The starting design is an antibody Fv set against an ACT domain-containing protein from Bacteroidota.

Target: MSSEGNRIVSAKWTTHKILSFLTRIRIMGIDKIGMFNEISNLISKELSINMRTINIEVHDGIFEGILDLYVHNTKDLNNLIMNLIKIKGIDSVRRIETIEG

Starting design: VH: QVQLQQSGAELVRPGTSVKVSCKASGYTFTQGGIEWIKQRPGQGLEWIGVILPSEDLTNYNEKFRVKATLTADKSSSTAYMQLSSLTSDDSAVYFCARKNFDYWGQGTLVTVSA VL: DIVMTQAAPSVPVTPGESVSISCRSSKSLVSSSGVIRVFWFLQRPGQSPQVLIYRVSNRASGVPDRFSGSGSGTAFTLRISRVEAEDVGVYYCMQDLQFPGTFGSGTRLEIK

The predicted pose of the binder on its target:
């Protein structure tokens, strides 16, 4: 997966397989003991996805996570979403617009 | 209380299509997903696929990828499964279930008869 | 696909006694995160399946504590202590670790 025209593709020296995209997801659910560990272990250990930033908030027992992740393609992102939603307590996982700082 | 109400039994001819509905109530429909499961008479359960209404994202058992199409209508809190090119092997009870299988619809009997 | 095998198609039990129902997977279900996504369901005659156990050993809401699950790797067990008449039905194991999710063939619990 590579991008042309609007991105500098570093793969001129290497294979296009090193390309990754920064994407942002929002995870919502009911907070419970161990929720962050389950999410973190799934992303990092099970799926080997590199996390750039992690913002976690809990309000009135509601868990909200905003995670910036490096993924290689839409298939990997969809697979991550499908696995995250399986975690008991998680109600939604949505792709949201990436905001440049 | 969470409920999944499925559409009624269908008697259809081979080669046609049928669309089964699953109306959710008692929770926010865009939270989580809807699973679809097939049970042939006297046989076990087969997972068909899942739809996440918030992302309109689907994942299918490859066995059913051509046979089944999953959709959702967020405004009516209803998930749908369309079965195409029906044969007698498609005669079964079809269930919808909420993610993690904690609540199930009552099942929809589909009978494919010449 | 991961095959879930329930070797016993039926298990007779005397009311008040305990029974174990076995399920075996065709490959290890231990994820690198340590989570094992194995479910047990009961389908009573004429009803939809209902979840009894999730993640191997956690009882679903409203399920009596006489139902318990155990296992790891490829071997999983549902134990029912003090079997009651309403426990009659078909018990299915299921894995949801690897797509597609797959069910065992079912074990019918017969009381007499």
């Amino acid at each position: 997966m590579s991008s042309e025209g609007n991105r500098i593709v570093s793969a001129k020296w290497t294979t296009h397989k090193i390309l990754s995209f920064l994407t942002r997801i929002r995870i919502m659910g009911i907070d419970k003991i161990g929720m962050f560990n389950e999410i973190s272990n799934l992303i990092s250990k099970e799926l080997s996805i590199n996390m750039r930033t992690i913002n976690i908030e809990v309000h009135d027992g509601i868990f909200e996570g905003i995670l910036d992740l490096y993924v290689h393609n839409t298939k990997d992102l969809n697979n991550l979403i499908m696995n995250l939603i399986k975690i008991k307590g998680i109600d939604s996982v949505r792709r949201i617009e990436t905001i440049e700082g | 209380q969470v409920q999944l109400q499925q559409s009624g039994a269908e008697l259809v001819r081979p080669g046609t299509s049928v669309k089964v509905s699953c109306k959710a109530s008692g929770y926010t429909f865009t939270q989580g997903g809807i699973e679809w499961i097939k049970q042939r008479p006297g046989q076990g359960l087969e997972w068909i696929g899942v739809i996440l209404p918030s992302e309109d994202l689907t994942n299918y058992n490859e066995k059913f990828r051509v046979k089944a199409t999953l959709t959702a209508d967020k405004s009516s809190s209803t998930a749908y499964m369309q079965l195409s090119s029906l044969t007698s092997d498609d005669s079964a009870v079809y269930f919808c279930a909420r993610k993690n299988f904690d609540y199930w619809g009552q099942g929809t009997l589909v009978t494919v008869s010449a | 696909d991961i095959v879930m095998t329930q070797a016993a198609p039926s298990v007779p039990v005397t009311p008040g006694e305990s029974v174990s129902i076995s399920c075996r997977s065709s490959k290890s279900l231990v994820s690198s995160s340590g989570v094992i996504r194995v479910f047990w369901f009961l389908q009573r005659p004429g009803q939809s399946p209902q979840v009894l156990i999730y993640r191997v050993s956690n009882r679903a809401s409203g399920v009596p504590d006489r139902f318990s699950g155990s296992g790891s790797g490829t071997a999983f067990t549902l134990r029912i202590s003090r079997v009651e008449a309403e426990d009659v039905g078909v018990y299915y194991c299921m894995q949801d670790l690897q797509f597609p999710g797959t069910f065992g063939s079912g074990t019918r619990l017969e009381i007499k």

HC and LC mark the binder's heavy and light chains, each numbered sequentially; unprefixed residues belong to the target. All structures and outcomes here are computed, and none has been measured.

HC Val50, Leu52 and Leu57 gather around the target's helical Met82, while HC Gln31, Gly32 and Glu55 meet a strand at Asp91 and Arg94. LC Asp96 forms a salt bridge with Lys86, and LC CDR1 reaches another helix at Asn41, Lys45 and Glu46. Each design edits the parent sequence, the best so far.

## Design 1

What does HC Q31F + LC S32A do to these CDR1 contacts?

Result: Predicted binding is much stronger, and this becomes the parent sequence. HC Phe31 rests against Asp91 as glutamine did, with a broader face. LC Ala32 trades serine's hydrogen bonds to Lys45 and Glu46 for simple contact with Glu46. These contacts do not readily explain so large a gain.

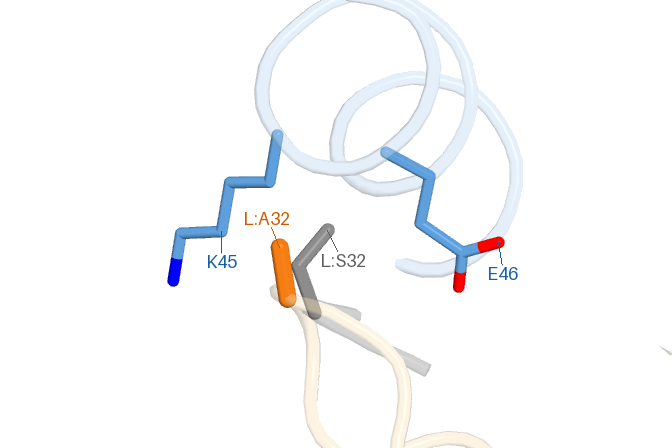
LC S32A beside Lys45 and Glu46, with the old side chain gray, the new one orange and target residues blue. In every panel, a dashed line is a polar contact in that particular model; the discussion ignores those that don't recur across predictions.

## Design 2

What happens when HC E55T + LC D96N neutralizes two acids?

Result: The design ranks far lower, with no reliable placement on the target. HC Glu55 lay against Arg94, and LC Asp96 paired with Lys86. Removing negative charge opposite basic residues is a plausible cause.

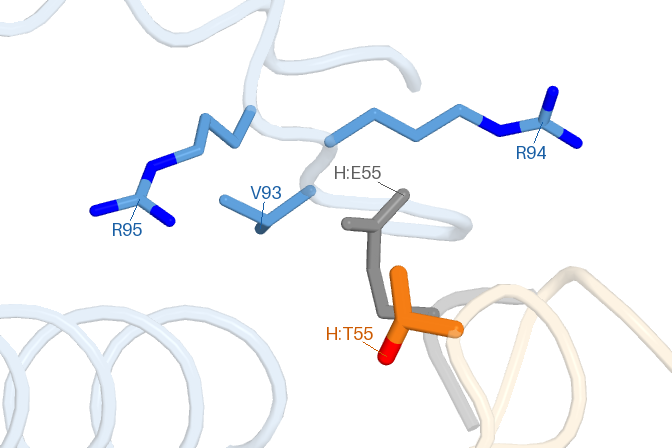
HC E55T near Val93, Arg94 and Arg95, overlaid on the parent's pose.

## Design 3

How does LC S31G + S33K fare beside Glu46?

Result: The modelled interface deteriorates sharply. In the parent sequence, both serines hydrogen-bond to Glu46. LC Gly31 only grazes it, and LC Lys33 touches Asn41 without forming a salt bridge. HC Lys99 also loses contact with Ile85. Short hydroxyl side chains seem to suit this arrangement better.

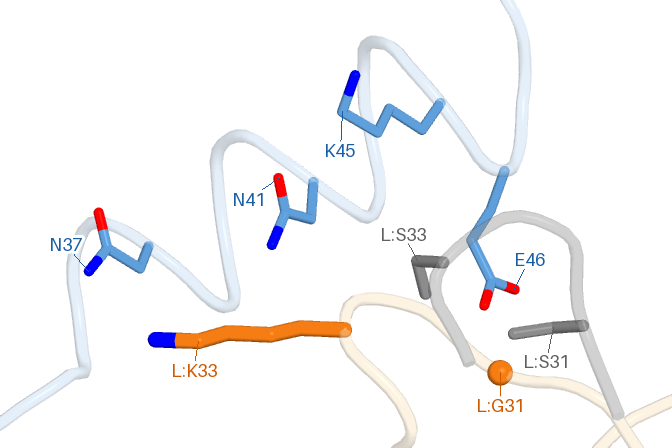
LC S31G + S33K with Asn37, Asn41, Lys45 and Glu46.

## Design 4

What follows from HC F31P + LC L97G?

Result: It is far inferior by the score, and its pose is uncertain. HC Phe31 had covered Asp91, while LC Leu97 only brushed Asn83. Proline restricts a backbone and glycine loosens one, so either could disturb its loop.

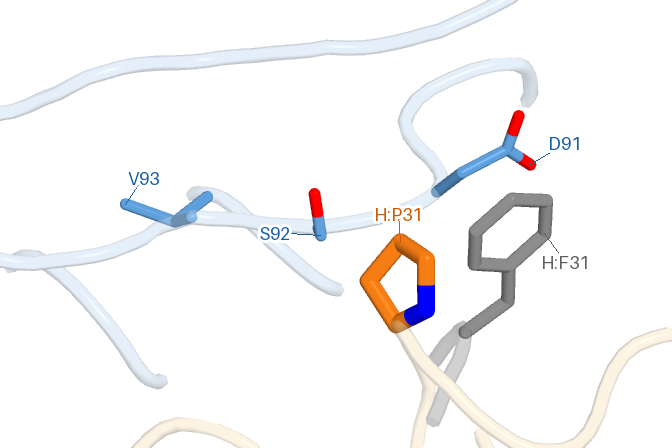
HC F31P near Asp91, Ser92 and Val93, overlaid on the parent's pose.

## Design 5

How does the interface respond to HC L57Q + LC S33G?

Result: The modelled interaction gets much weaker. HC Leu57 lay against Asn78, Ile81 and Met82; glutamine instead hydrogen-bonds to the Val93 backbone. LC Gly33 makes a backbone bond with Lys45 but gives up Glu46, and LC Phe99 leaves Lys86. The new polar contacts probably cannot replace the hydrophobic fit.

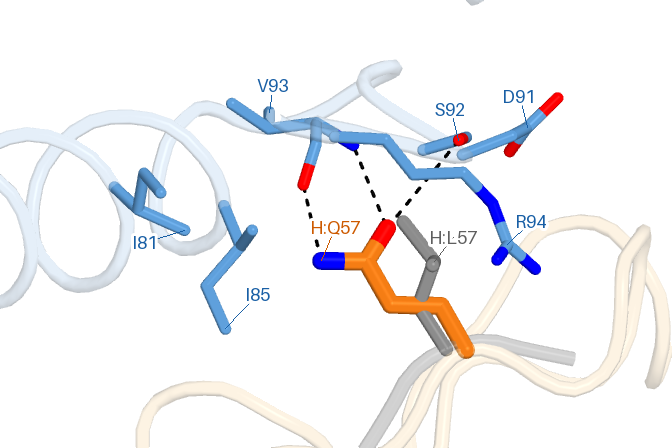
HC L57Q near Ile81, Ile85 and Val93, with the old binder overlaid on the new pose.

## Design 6

What comes of adding charges with HC F31R + N100D?

Result: Predicted binding is weaker. HC Arg31 gains a salt bridge with Asp91, but HC Asp100 loses asparagine's hydrogen bond to the Lys86 backbone and scarcely reaches Lys86 or Lys88. Burying charge costs hydration, which may outweigh the new pairing.

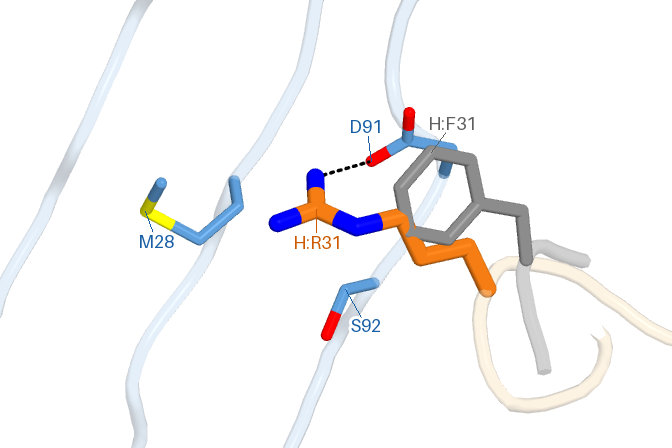
HC F31R with Met28, Asp91 and Ser92.

## Design 7

What do the longer side chains of HC G32K + N100Q do?

Result: The design ranks far lower and has no dependable pose. HC Gly32 had bonded backbone to backbone with Asp91, a close approach that lysine might obstruct. HC Gln100 may also overshoot the Lys86 backbone, which asparagine reached.

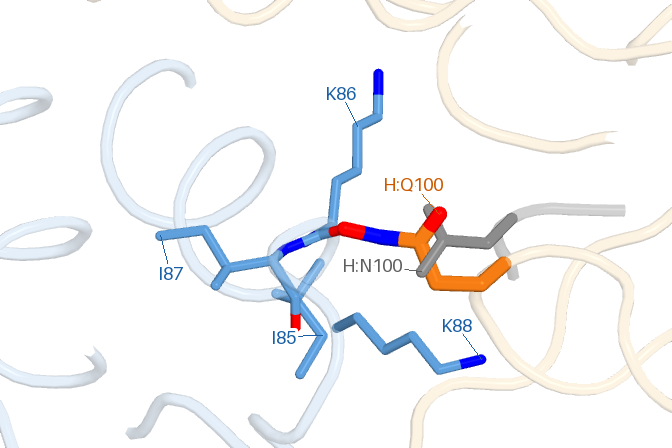
HC N100Q near Ile85, Lys86, Ile87 and Lys88.

## Design 8

Where does HC F31Q + E55L land?

Result: Far below the parent sequence by the score, with its placement unresolved. The edits replace the ring against Asp91 and the acid against Arg94. The starting design found a pose with HC Gln31, so suspicion falls more on losing HC Glu55.

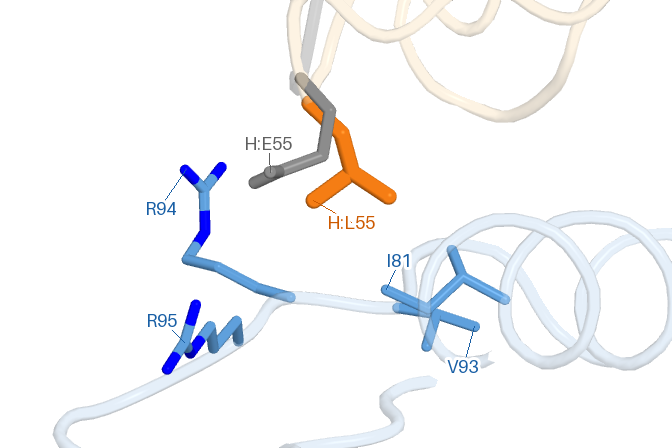
HC E55L with Ile81, Val93, Arg94 and Arg95.

## Design 9

What if LC Y54D + G101F removes one aromatic ring and adds another?

Result: The modelled interface improves, giving a new parent sequence. In the framework, LC Asp54 turns tyrosine's contact with Lys88 into a salt bridge. In CDR3, LC Phe101 lies against Lys86, where glycine had no steady contact. Either may help, since lysine offers both a charged tip and a greasy stem. HC Lys99 gains a bond to the Ile87 backbone, while HC Asn100 and LC Ser31 lose their hydrogen bonds to the target.

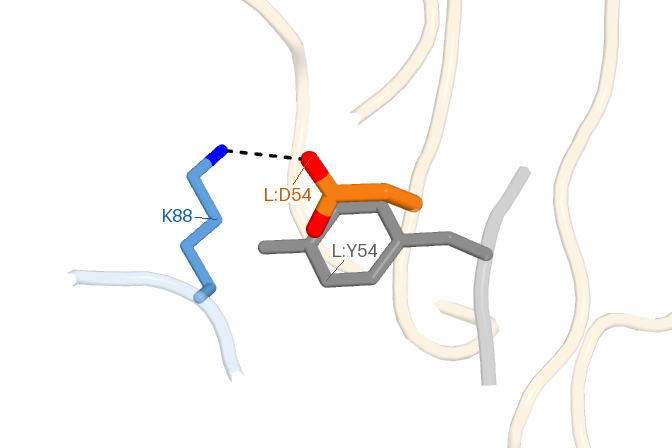
LC Y54D beside Lys88.

## Design 10

How does branching with HC S54V + LC S33T play out?

Result: This design is inferior by the score. HC Val54 meets Arg94 more fully than serine did, and LC Thr33 keeps Glu38 and Asn41. LC Ala32 loses Asn41, perhaps through crowding, but the contacts explain little.

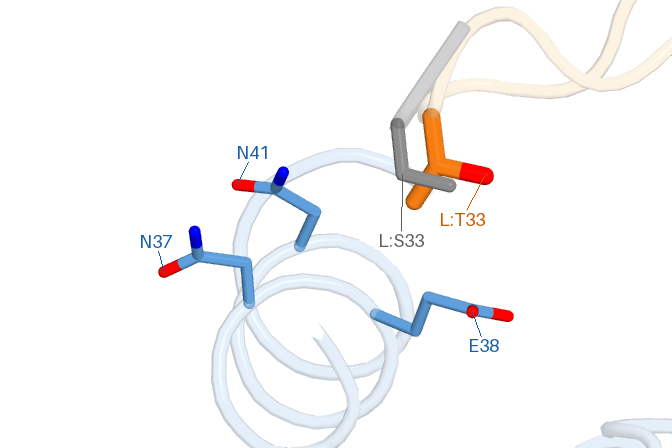
LC S33T with Asn37, Glu38 and Asn41.

## Design 11

What is the effect of HC T30D + LC F101M?

Result: Predicted binding is about the same, and the parent sequence stays. HC Thr30 skimmed Asp91 and Ser92, whereas aspartate pairs with Arg94. LC Met101 keeps the contact with Lys86, suggesting that a ring is optional, though the two edits could offset each other.

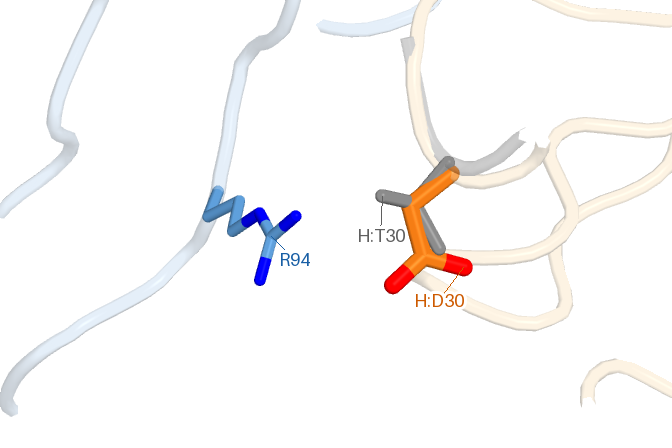
HC T30D beside Arg94.

## Design 12

What do the larger residues of HC G33T + LC L97R bring?

Result: The modelled interaction gets stronger, and both edits are carried forward. HC Thr33 reaches the hydrophobic Ile85, where glycine made no lasting contact. LC Arg97 retains leucine's backbone bond to Lys86 and adds a salt bridge with Glu46. Both look useful, but their shares cannot be separated.

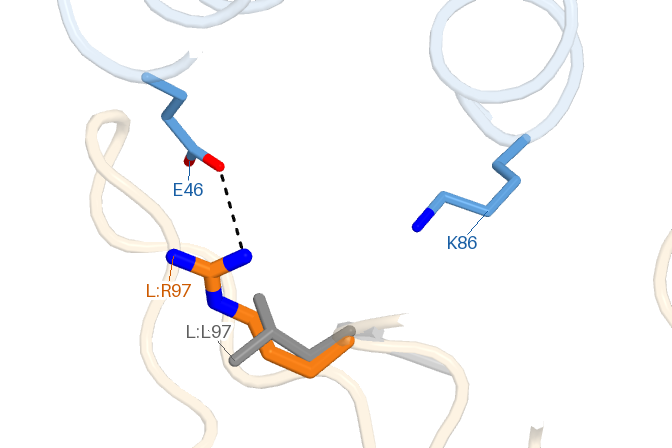
LC L97R with Glu46 and Lys86.

## Design 13

How does the added bulk of LC A32R + D54W sit?

Result: The design ranks lower. LC Arg32 gains a hydrogen bond to Ser48 but loses alanine's snug contact with Asn41 and Glu46, keeping the backbone bond to the latter. LC Trp54 touches Lys88 without a salt bridge. Elsewhere, HC Glu55 pairs with Arg94, while LC Ser33 and Val35 leave Glu38. The lost Lys88 pairing and shifted loop may both matter.

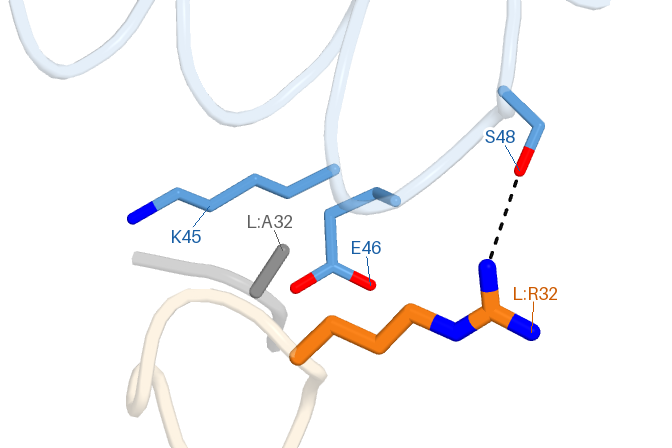
LC A32R near Lys45, Glu46 and Ser48, with the old binder overlaid on the new pose.

## Design 14

What happens with HC E55K + LC F99S?

Result: Predicted binding is far weaker, and no trustworthy pose emerges. In this parent sequence, HC Glu55 touches Arg94 and holds Arg95 through hydrogen bonds and a salt bridge; lysine would bring like charges together. LC Ser99 also removes the ring that lay against Met82 and Lys86. Either could be responsible.

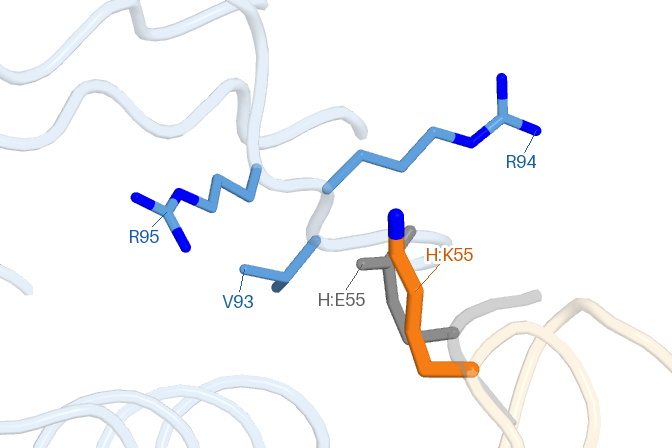
HC E55K with Val93, Arg94 and Arg95.

## Design 15

How does HC S54A + LC A32Y compare?

Result: The ranking is essentially unchanged, so the parent sequence remains. HC Ala54, like serine, only brushes Arg94. LC Tyr32 preserves alanine's contacts with Asn41, Lys45 and Glu46, so size alone seems no obstacle there. LC Ser33 gains hydrogen bonds to Asn37 and Asn41, while HC Glu55 loses a backbone bond to Arg95.

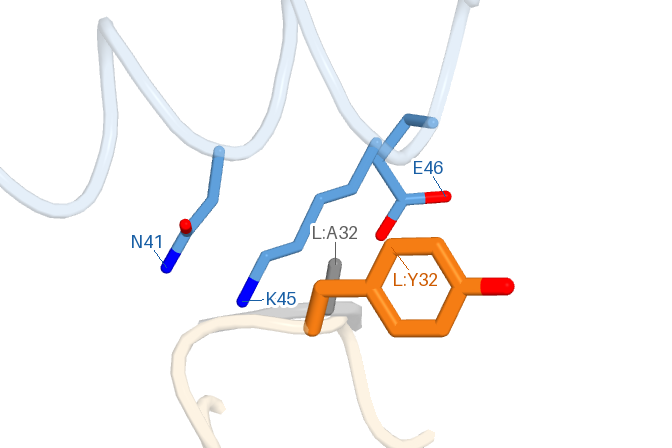
LC A32Y with Asn41, Lys45 and Glu46.

## What the predictions favor

Design 12 is the best overall, ranking far above the start with a confidently modelled interface. It carries HC Q31F + G33T and LC S32A + Y54D + L97R + G101F.

Final design: VH: QVQLQQSGAELVRPGTSVKVSCKASGYTFTFGTIEWIKQRPGQGLEWIGVILPSEDLTNYNEKFRVKATLTADKSSSTAYMQLSSLTSDDSAVYFCARKNFDYWGQGTLVTVSA VL: DIVMTQAAPSVPVTPGESVSISCRSSKSLVSASGVIRVFWFLQRPGQSPQVLIDRVSNRASGVPDRFSGSGSGTAFTLRISRVEAEDVGVYYCMQDRQFPFTFGSGTRLEIK

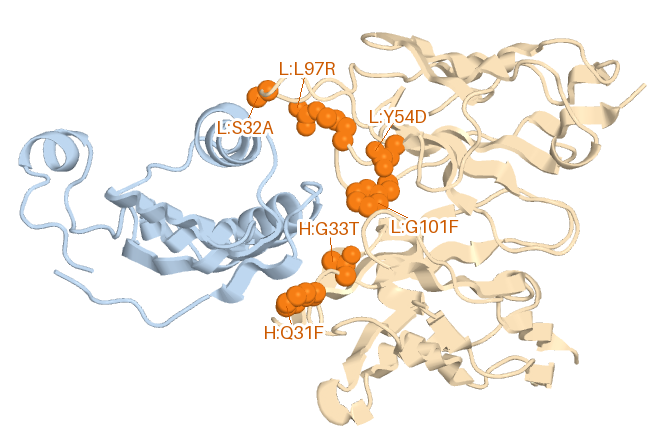
The whole final complex, with the target pale blue, the binder pale orange and side chains changed from the start as orange spheres.

Edits came in pairs, so these preferences are inferences. The predictions favor nonpolar cover for Ile81, Met82 and Ile85, supplied by HC Val50, Leu52, Leu57 and the methyl-bearing Thr33, together with LC Phe99. Lys86 is a hub: LC Phe99 and Phe101 flank it, and LC Arg37, Asp96 and Arg97 hydrogen-bond with it. HC Lys99 ties down the neighboring backbone.

Around this core, the models favor acids at HC 55 and LC 54, facing Arg94, Arg95 and Lys88, and arginine at LC 97, facing Glu46. They prefer phenylalanine at HC 31 and glycine at HC 32 beside Asp91, with alanine or tyrosine at LC 32 and serine at LC 33.

They disfavor replacing HC Glu55 or LC Ser33, as every such design ranks lower, and putting polar residues at HC 57 or LC 99. A new salt bridge alone does not ensure stronger predicted binding.